Tuning a minibinder against an SCP domain-containing protein

The starting design is a 64-residue minibinder that lays its second strand along a strand of its target, an SCP domain-containing protein from Alphaproteobacteria. Every structure and binding outcome described here is computed rather than measured.

Target sequence: MLGGALLLAGCQSKTPADVPPYYRDLARVNAVIDQATAQQMISQYRENNGRGRVVADPALISLAQQQARVIAAADDIRASLYPQNQLKNRLDAIGESKSYGVENVSAGYRTLAEAFSGWRESPTHNKVMLDERVTRMGIATAYSPSSKYKVFWSLVLVSPRG

Starting binder sequence: MKRKRKLIIEIEAENDEELEKAIRIFDRIDEIIRELGIERRYPPRILLNLDGSGRITATFELYL

Predicted complex (target, then binder):
């Protein structure tokens, strides 16, 4: 008669939480950017270039989430350019009509490190990260498994609250 | 082994029509790379920026 044996399965060697935040693969359901890591990364880069630091702001994180979801659902980055999705109109809608803002919108990067590197290497997107007037930020992704891009991004940087 | 080349294409568009053509160019280049049997190291990447002047910049990145 075979006795029952309880085999203790070894733990899987790695989970997303075991990977440093910079390198976590965001091409998965419910992926969330570590805002503290992104804030430190962008702020350090800005300081190295003679700019002020930026602070993650929950309202701007929400704007970035909405934008990333919009372009992911469309599977078309051009959806970010419809009037209602342009940053100025989104800032107006949350009562920040006097705030100045800039935005990077992208698709295809899988990690925060990749997105940062790509934005830095693009002159126009680098100019957004180094904008002189901004002090607040929000960043978000949305995952679309059917898209060849998989991950859609929005980085929002905004001046101080009026 | 050393990293293979990357292809970066940046197009400034002044309107929706120019942007649509830019996106179609990016898609066609990606198709050509696939048809030639060149394996990408990473999925293609696309970036958009709309500056305060209303100018749209679209950037396409392939890592080969």
């Amino acid at each position: 008669m075979l006795g029952g044996a309880l085999l203790l399965a070894g733990c899987q060697s790695k989970t997303p939480a075991d990977v440093p935040p910079y390198y976590r693969d965001l091409a998965r359901v419910n992926a969330v950017i570590d805002q503290a890591t992104a804030q430190q990364m962008i702020s350090q880069y800005r300081e190295n270039n003679g700019r002020g630091r930026v602070v993650a702001d929950p309202a701007l994180i929400s704007l970035a989430q909405q934008q990333a979801r919009v372009i992911a659902a469309a599977d078309d980055i051009r959806a970010s350019l419809y009037p209602q999705n342009q940053l100025k109109n989104r800032l107006d809608a949350i009562g920040e009509s006097k705030s100045y803002g800039v935005e990077n919108v992208s698709a295809g990067y899988r990690t925060l490190a990749e997105a940062f590197s790509g934005w830095r290497e693009s002159p126009t997107h680098n100019k957004v990260m180094l904008d002189e007037r901004v002090t607040r930020m929000g960043i978000a992704t949305a995952y679309s498994p059917s898209s060849k891009y998989k991950v859609f991004w929005s980085l929002v940087l905004v001046s101080p609250r009026g | 082994m050393k990293r293979k080349r990357k292809l970066i294409i940046e197009i400034e568009a002044e309107n929706d029509e120019e942007l649509e053509k830019a996106i179609r160019i990016f898609d066609r280049i990606d198709e050509i790379i696939r048809e030639l049997g060149i394996e990408r190291r990473y999925p293609p990447r696309i970036l958009l920026n709309l500056d305060g002047s209303g100018r749209i910049t679209a950037t396409f990145e392939l890592y080969l």

Binder Ile46 and Leu48 form backbone hydrogen bonds with target Ala107 and Val105, and their side chains cover a hydrophobic patch around target Ile77 and Leu81. The binder's first helix rests against target Arg78 and offers Asp27 and Asp30 to target Lys148. Each round makes one mutation in the parent sequence, meaning the best binder so far.

Round 1. Does mutating leucine 50 to asparagine make a better or a worse binder?

Result: A better one, by prediction, and Asn50 joins the parent sequence. Leu50, on the second strand, only grazes target Leu81 and Gln86, while asparagine grazes Leu81 and Glu103. A polar side chain may suit this loosely packed spot, although such faint contacts explain little.

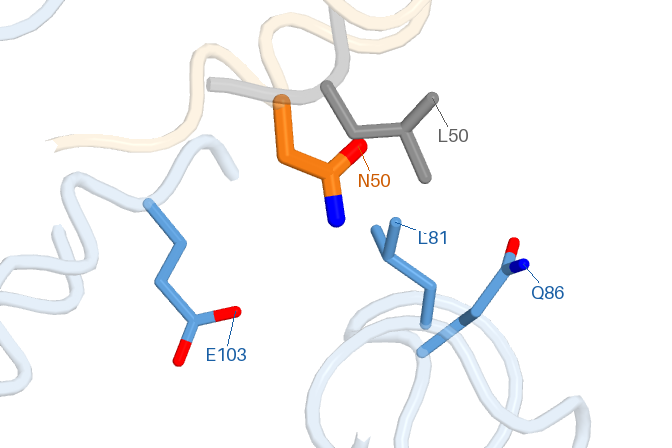
Leucine 50 (gray) to asparagine (orange), with target Leu81, Gln86 and Glu103 (blue). Only one of the repeated predictions is pictured each time, with dashes for its possible hydrogen bonds; some don't hold up in repeat predictions, and the text doesn't count them.

Round 2. Is there any binding penalty from leucine 48 to tyrosine?

Result: Yes, a predicted penalty. Tyrosine keeps leucine's backbone bonds and its contacts with target Ile77 and Leu81, and adds packing against Val105. However, binder Asn49 leaves target Thr124, and binder Glu61 loses its hydrogen bond to target Tyr109. Accommodating the large ring may unsettle the surrounding interface.

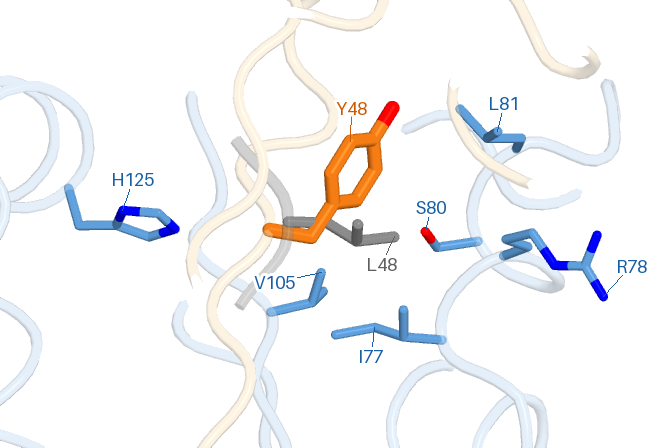
Leucine 48 to tyrosine, with target Ile77, Leu81 and Val105.

Round 3. Does the leucine 19 to alanine variant outperform the parent sequence?

Result: No, it is predicted to underperform badly. Leu19, in the first helix, leans on target Arg78, and the alanine variant cannot be placed reliably. The larger side chain may support the binder's own fold as well as that contact.

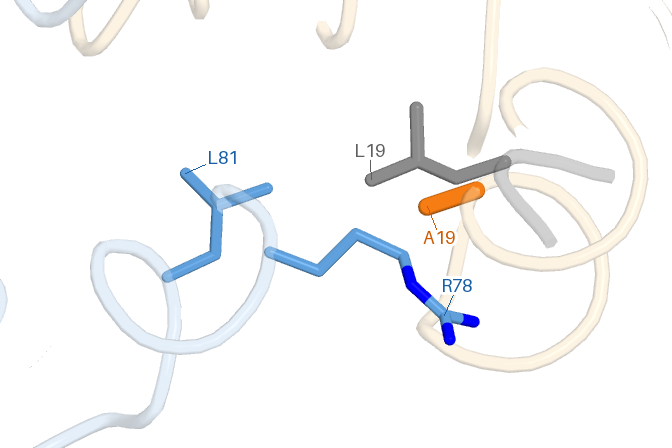
Leucine 19 to alanine, laid onto the parent's pose, with target Arg78 and Leu81.

Round 4. Does isoleucine 23 to phenylalanine help or harm binding?

Result: Neither, really, in the prediction, so Ile23 stays. Isoleucine at this helix position touches target Arg78, and the ring reaches Ile77 too. Binder Leu48 also picks up target Arg78, but the extra contact brings no evident benefit.

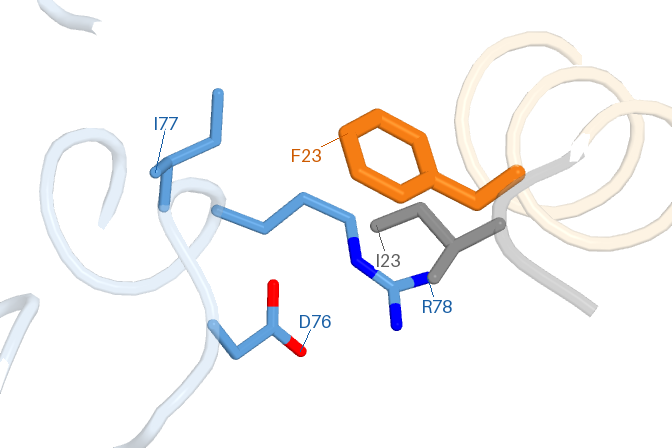
Isoleucine 23 to phenylalanine, with target Asp76, Ile77 and Arg78.

Round 5. Is binding impaired by aspartate 27 to isoleucine?

Result: Yes, predicted binding is impaired. Asp27 forms a salt bridge from the helix to target Lys148, whereas isoleucine finds no lasting partner. The binder shifts, losing contacts with target Arg78 and Leu81 and a hydrogen bond to His125. The charge pair probably helps to position it.

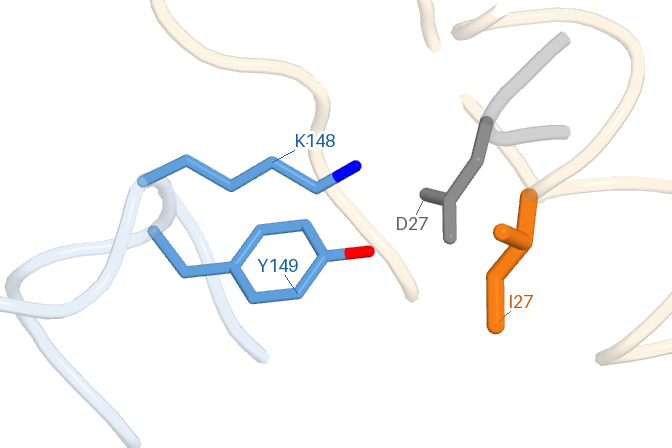
Aspartate 27 to isoleucine, with target Lys148 and Tyr149.

Round 6. Does isoleucine 56 to tryptophan give a better or a worse binder?

Result: Neither; modelled binding stays comparable, and Ile56 is retained. Both side chains reach from the third strand to target Leu81, so the extra bulk finds no new partner. Binder Leu19 slips off target Arg78 with no apparent net cost.

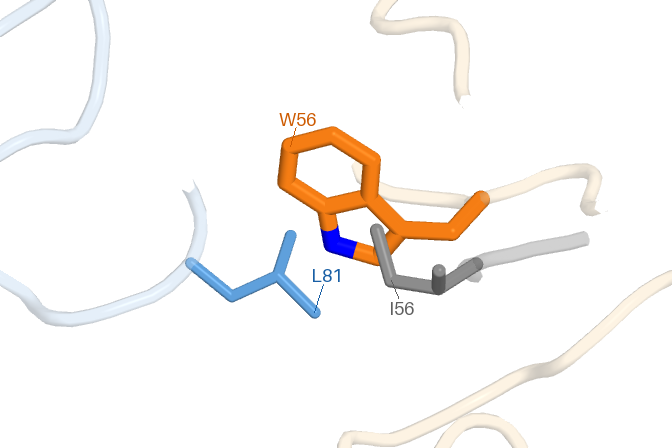
Isoleucine 56 to tryptophan, with target Leu81.

Round 7. Any binding penalty from aspartate 30 to lysine?

Result: Yes, a computed penalty. Asp30, on the helix, pairs with target Lys148. Lysine carries the same charge as that partner and makes no steady contact with the target. Binder Asn49 gains target Val128 and binder Leu19 loses target Arg78, but the missing salt bridge is the likeliest cause.

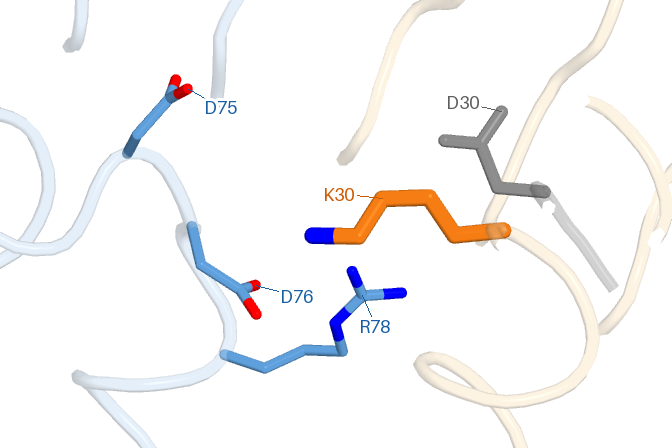
Aspartate 30 to lysine, the old binder laid onto the new pose, with target Asp75, Asp76 and Arg78.

Round 8. Does the leucine 48 to histidine variant outperform the parent sequence?

Result: No, it is expected to underperform. Leucine nestles against target Ile77 and Leu81, while histidine leaves the binder's placement uncertain. As with tyrosine, a flat ring bearing polar atoms seems a poor match for this aliphatic patch.

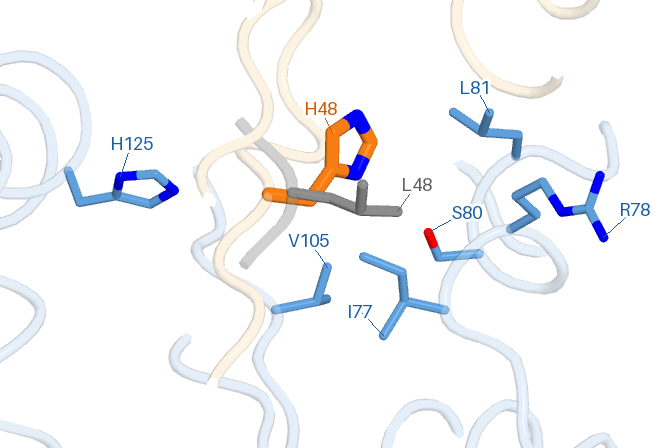
Leucine 48 to histidine, with target Ile77, Leu81 and Val105.

Round 9. Does arginine 45 to glycine help or harm binding?

Result: It harms predicted binding. Arg45, on the second strand, lies against target Gly108 and Tyr109 and forms a salt bridge with Glu114. No dependable complex emerges with glycine, which removes the side chain and may also make the strand too flexible.

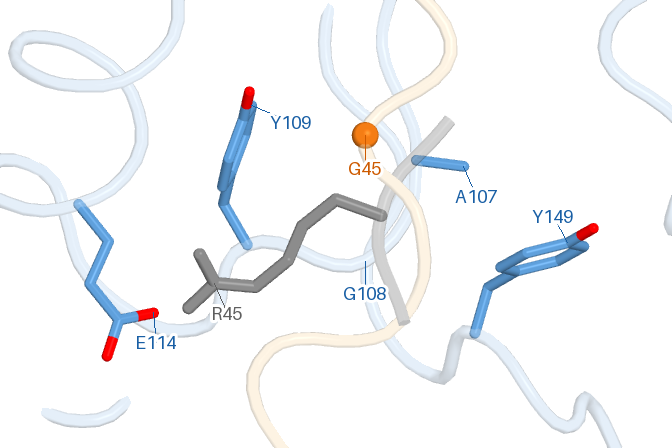
Arginine 45 to glycine, with target Gly108, Tyr109 and Glu114.

Round 10. Is binding impaired by leucine 47 to tryptophan?

Result: Yes, modelled binding is impaired. Leu47, midway along the second strand, fits among target Ser106, Tyr109 and His125. The variant has no trustworthy position on the target, plausibly because tryptophan is too large for that space.

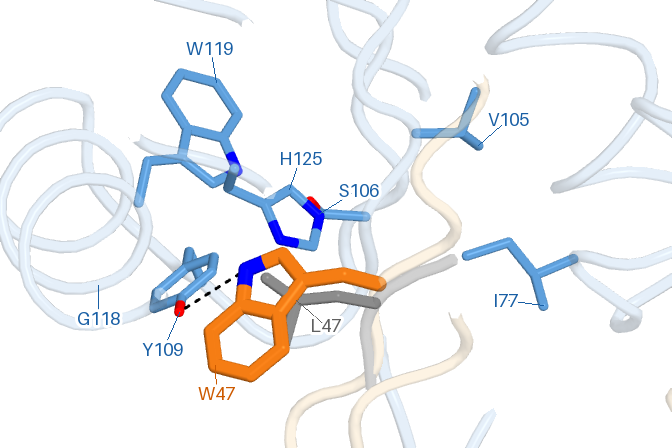
Leucine 47 to tryptophan, with target Ser106, Tyr109 and His125.

Round 11. Does isoleucine 46 to threonine turn this into a better or a worse binder?

Result: A worse one, by prediction. Ile46 contacts target Ile77, Ala107 and Tyr149, and with threonine the arrangement becomes doubtful. Threonine is similarly branched but smaller and polar, suggesting that hydrophobic coverage matters here.

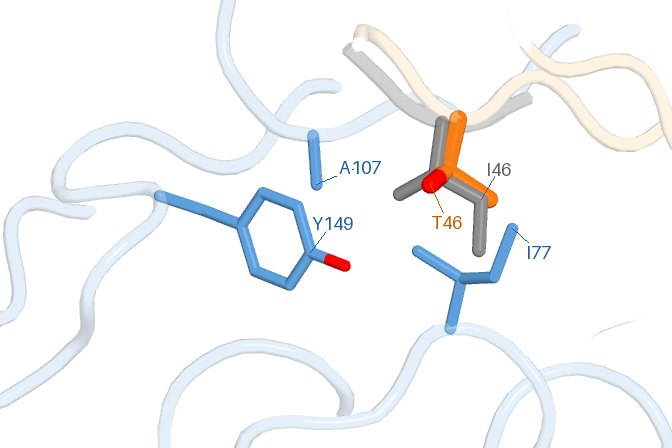
Isoleucine 46 to threonine, with target Ile77, Ala107 and Tyr149.

Round 12. Is there a binding penalty from aspartate 51 to glutamate?

Result: Yes, a penalty is predicted. In the loop after the second strand, aspartate brushes target Val102, and the longer glutamate brushes Thr124 instead. Binder Asp30 also loses its salt bridge to target Lys148. That loss may matter, but the local contacts do not explain how it arises.

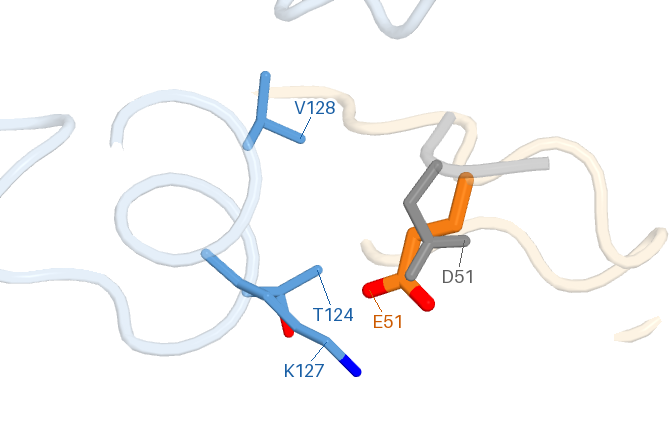
Aspartate 51 to glutamate, with target Thr124, Lys127 and Val128.

Round 13. Does the leucine 47 to proline variant outperform the parent sequence?

Result: No, its computed binding falls far short. Leucine sits against target Ser106, Tyr109 and His125, whereas the proline variant finds no convincing seat. Proline lacks an amide hydrogen and restricts the backbone, so it probably distorts the pairing strand besides giving up leucine's fit.

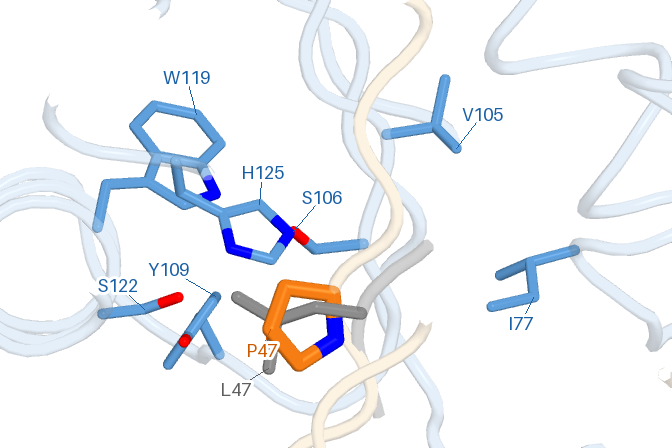
Leucine 47 to proline, with target Ser106, Tyr109 and His125.

Round 14. Does asparagine 49 to alanine help or harm binding?

Result: It helps predicted binding greatly, and Ala49 joins Asn50 in the parent sequence. Both asparagine and alanine at this strand position touch target Thr124 and His125, but alanine adds a hydrogen bond from its backbone to His125. New hydrogen bonds also link binder Arg45 to target Gly108 and binder Asp51 to target Tyr100.

The smaller side chain may let the strand settle closer. That apparently outweighs the loss of binder Lys6's salt bridge to target Glu121, the lost packing of binder Leu19 and Ile56, and the approach of binder Arg40 to the like-charged target Lys148.

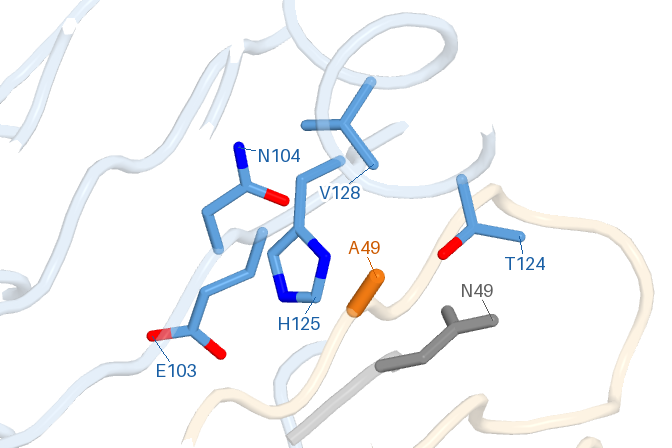
Asparagine 49 to alanine, with target Thr124, His125 and Val128.

Round 15. Is binding impaired by leucine 48 to isoleucine?

Result: Yes, in the prediction it is. Isoleucine preserves the packing against target Ile77 and Leu81 and the backbone bonds to Val105 and His125, and binder Glu20 gains target Arg78. These contacts do not account for the decline, though branching nearer the backbone may fit less well.

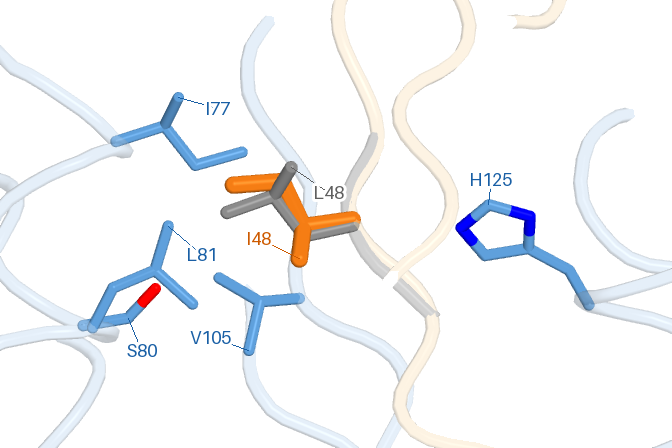
Leucine 48 to isoleucine, with target Ile77, Leu81 and Val105.

Round 16. With Ala49 now present, does isoleucine 23 to phenylalanine make a better or a worse binder?

Result: A worse one, as modelled. The ring again adds target Ile77 to the existing Arg78 contact. Binder Lys6 and Ile56 regain their partners, but binder Pro44 comes away from target Lys148 and Tyr149. Since this mutation is neutral in round 4, the newer interface may have less room for bulk.

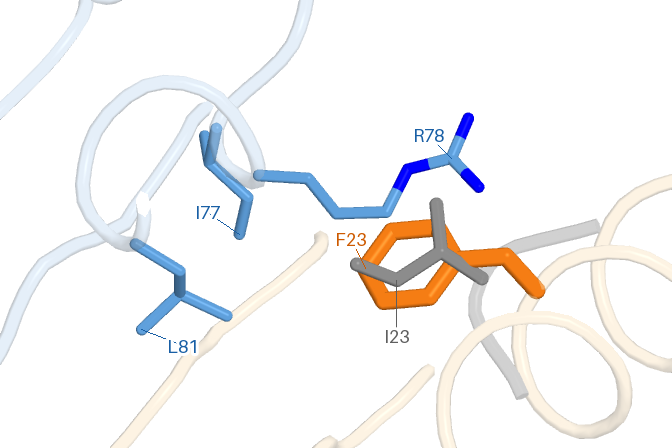
Isoleucine 23 to phenylalanine, with target Ile77, Arg78 and Leu81.

Round 17. Any binding penalty from aspartate 30 to glutamine?

Result: Yes, a large predicted penalty. Neutral glutamine only skims target Lys148, where aspartate forms a salt bridge. Binder Pro44 also loses that lysine, and binder Asp51 no longer packs against target Lys127. Together with round 7, this points to a need for negative charge here.

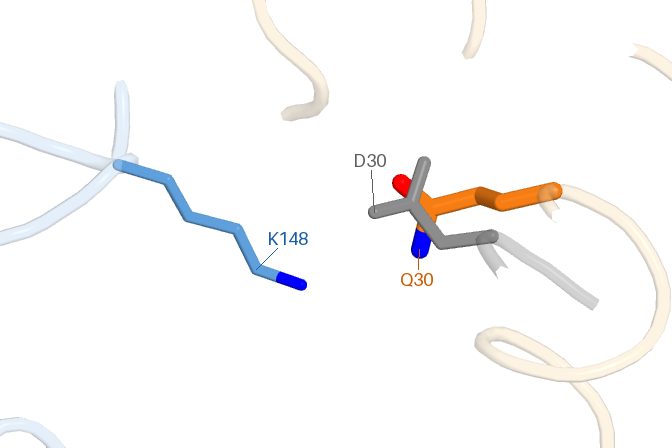
Aspartate 30 to glutamine, with target Lys148.

Round 18. Does the isoleucine 46 to phenylalanine variant outperform the parent sequence?

Result: No, it is predicted to underperform by a wide margin. Phenylalanine keeps isoleucine's contacts with target Ile77 and Tyr149 and its backbone bond to Ala107. Nearby, however, binder Pro44 loses target Lys148 and Tyr149, so the ring may wedge this end of the interface apart.

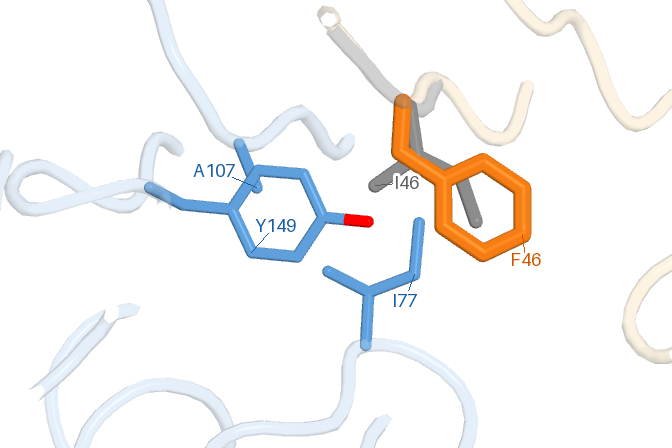
Isoleucine 46 to phenylalanine, with target Ile77, Ala107 and Tyr149.

The best design comes from round 14 and combines leucine 50 to asparagine with asparagine 49 to alanine. It is predicted to bind far better than the start, and its interface is modelled with confidence.

Final binder sequence: MKRKRKLIIEIEAENDEELEKAIRIFDRIDEIIRELGIERRYPPRILLANDGSGRITATFELYL

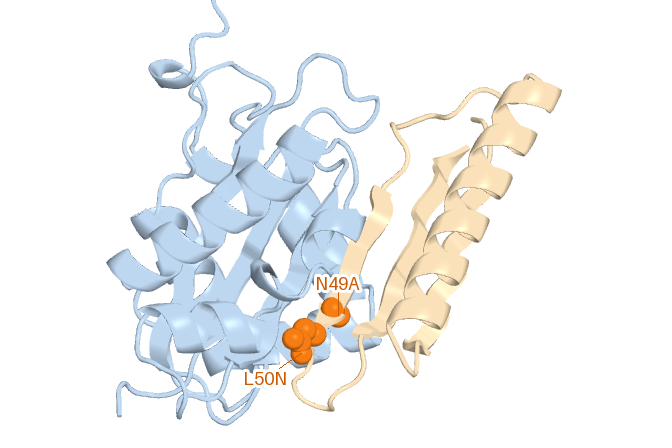
The final complex, with the target pale blue, the binder pale orange, and binder Ala49 and Asn50 as orange spheres.

Against this target, the predictions favor a binder strand whose backbone pairs with target Glu103, Val105 and Ala107. Along it, they favor medium-sized aliphatic side chains: Ile46 against target Ile77 and Tyr149, Leu47 against target Tyr109 and His125, and Leu48 against target Ile77 and Leu81. A small alanine is preferred at binder position 49, beside target Thr124 and His125, followed by a polar asparagine at 50.

Around that strand, the predictions favor complementary charges, with binder Arg45 meeting target Glu114, binder Asp30 meeting target Lys148, and binder Asp51 meeting target Lys127. They also favor keeping Leu19 and Asp27 in the binder's helix. They weigh against neutralizing or reversing the charge at position 30, putting glycine or proline in the pairing strand, and placing aromatic or polar side chains at positions 46 to 48, where close fit appears to matter more than added contact.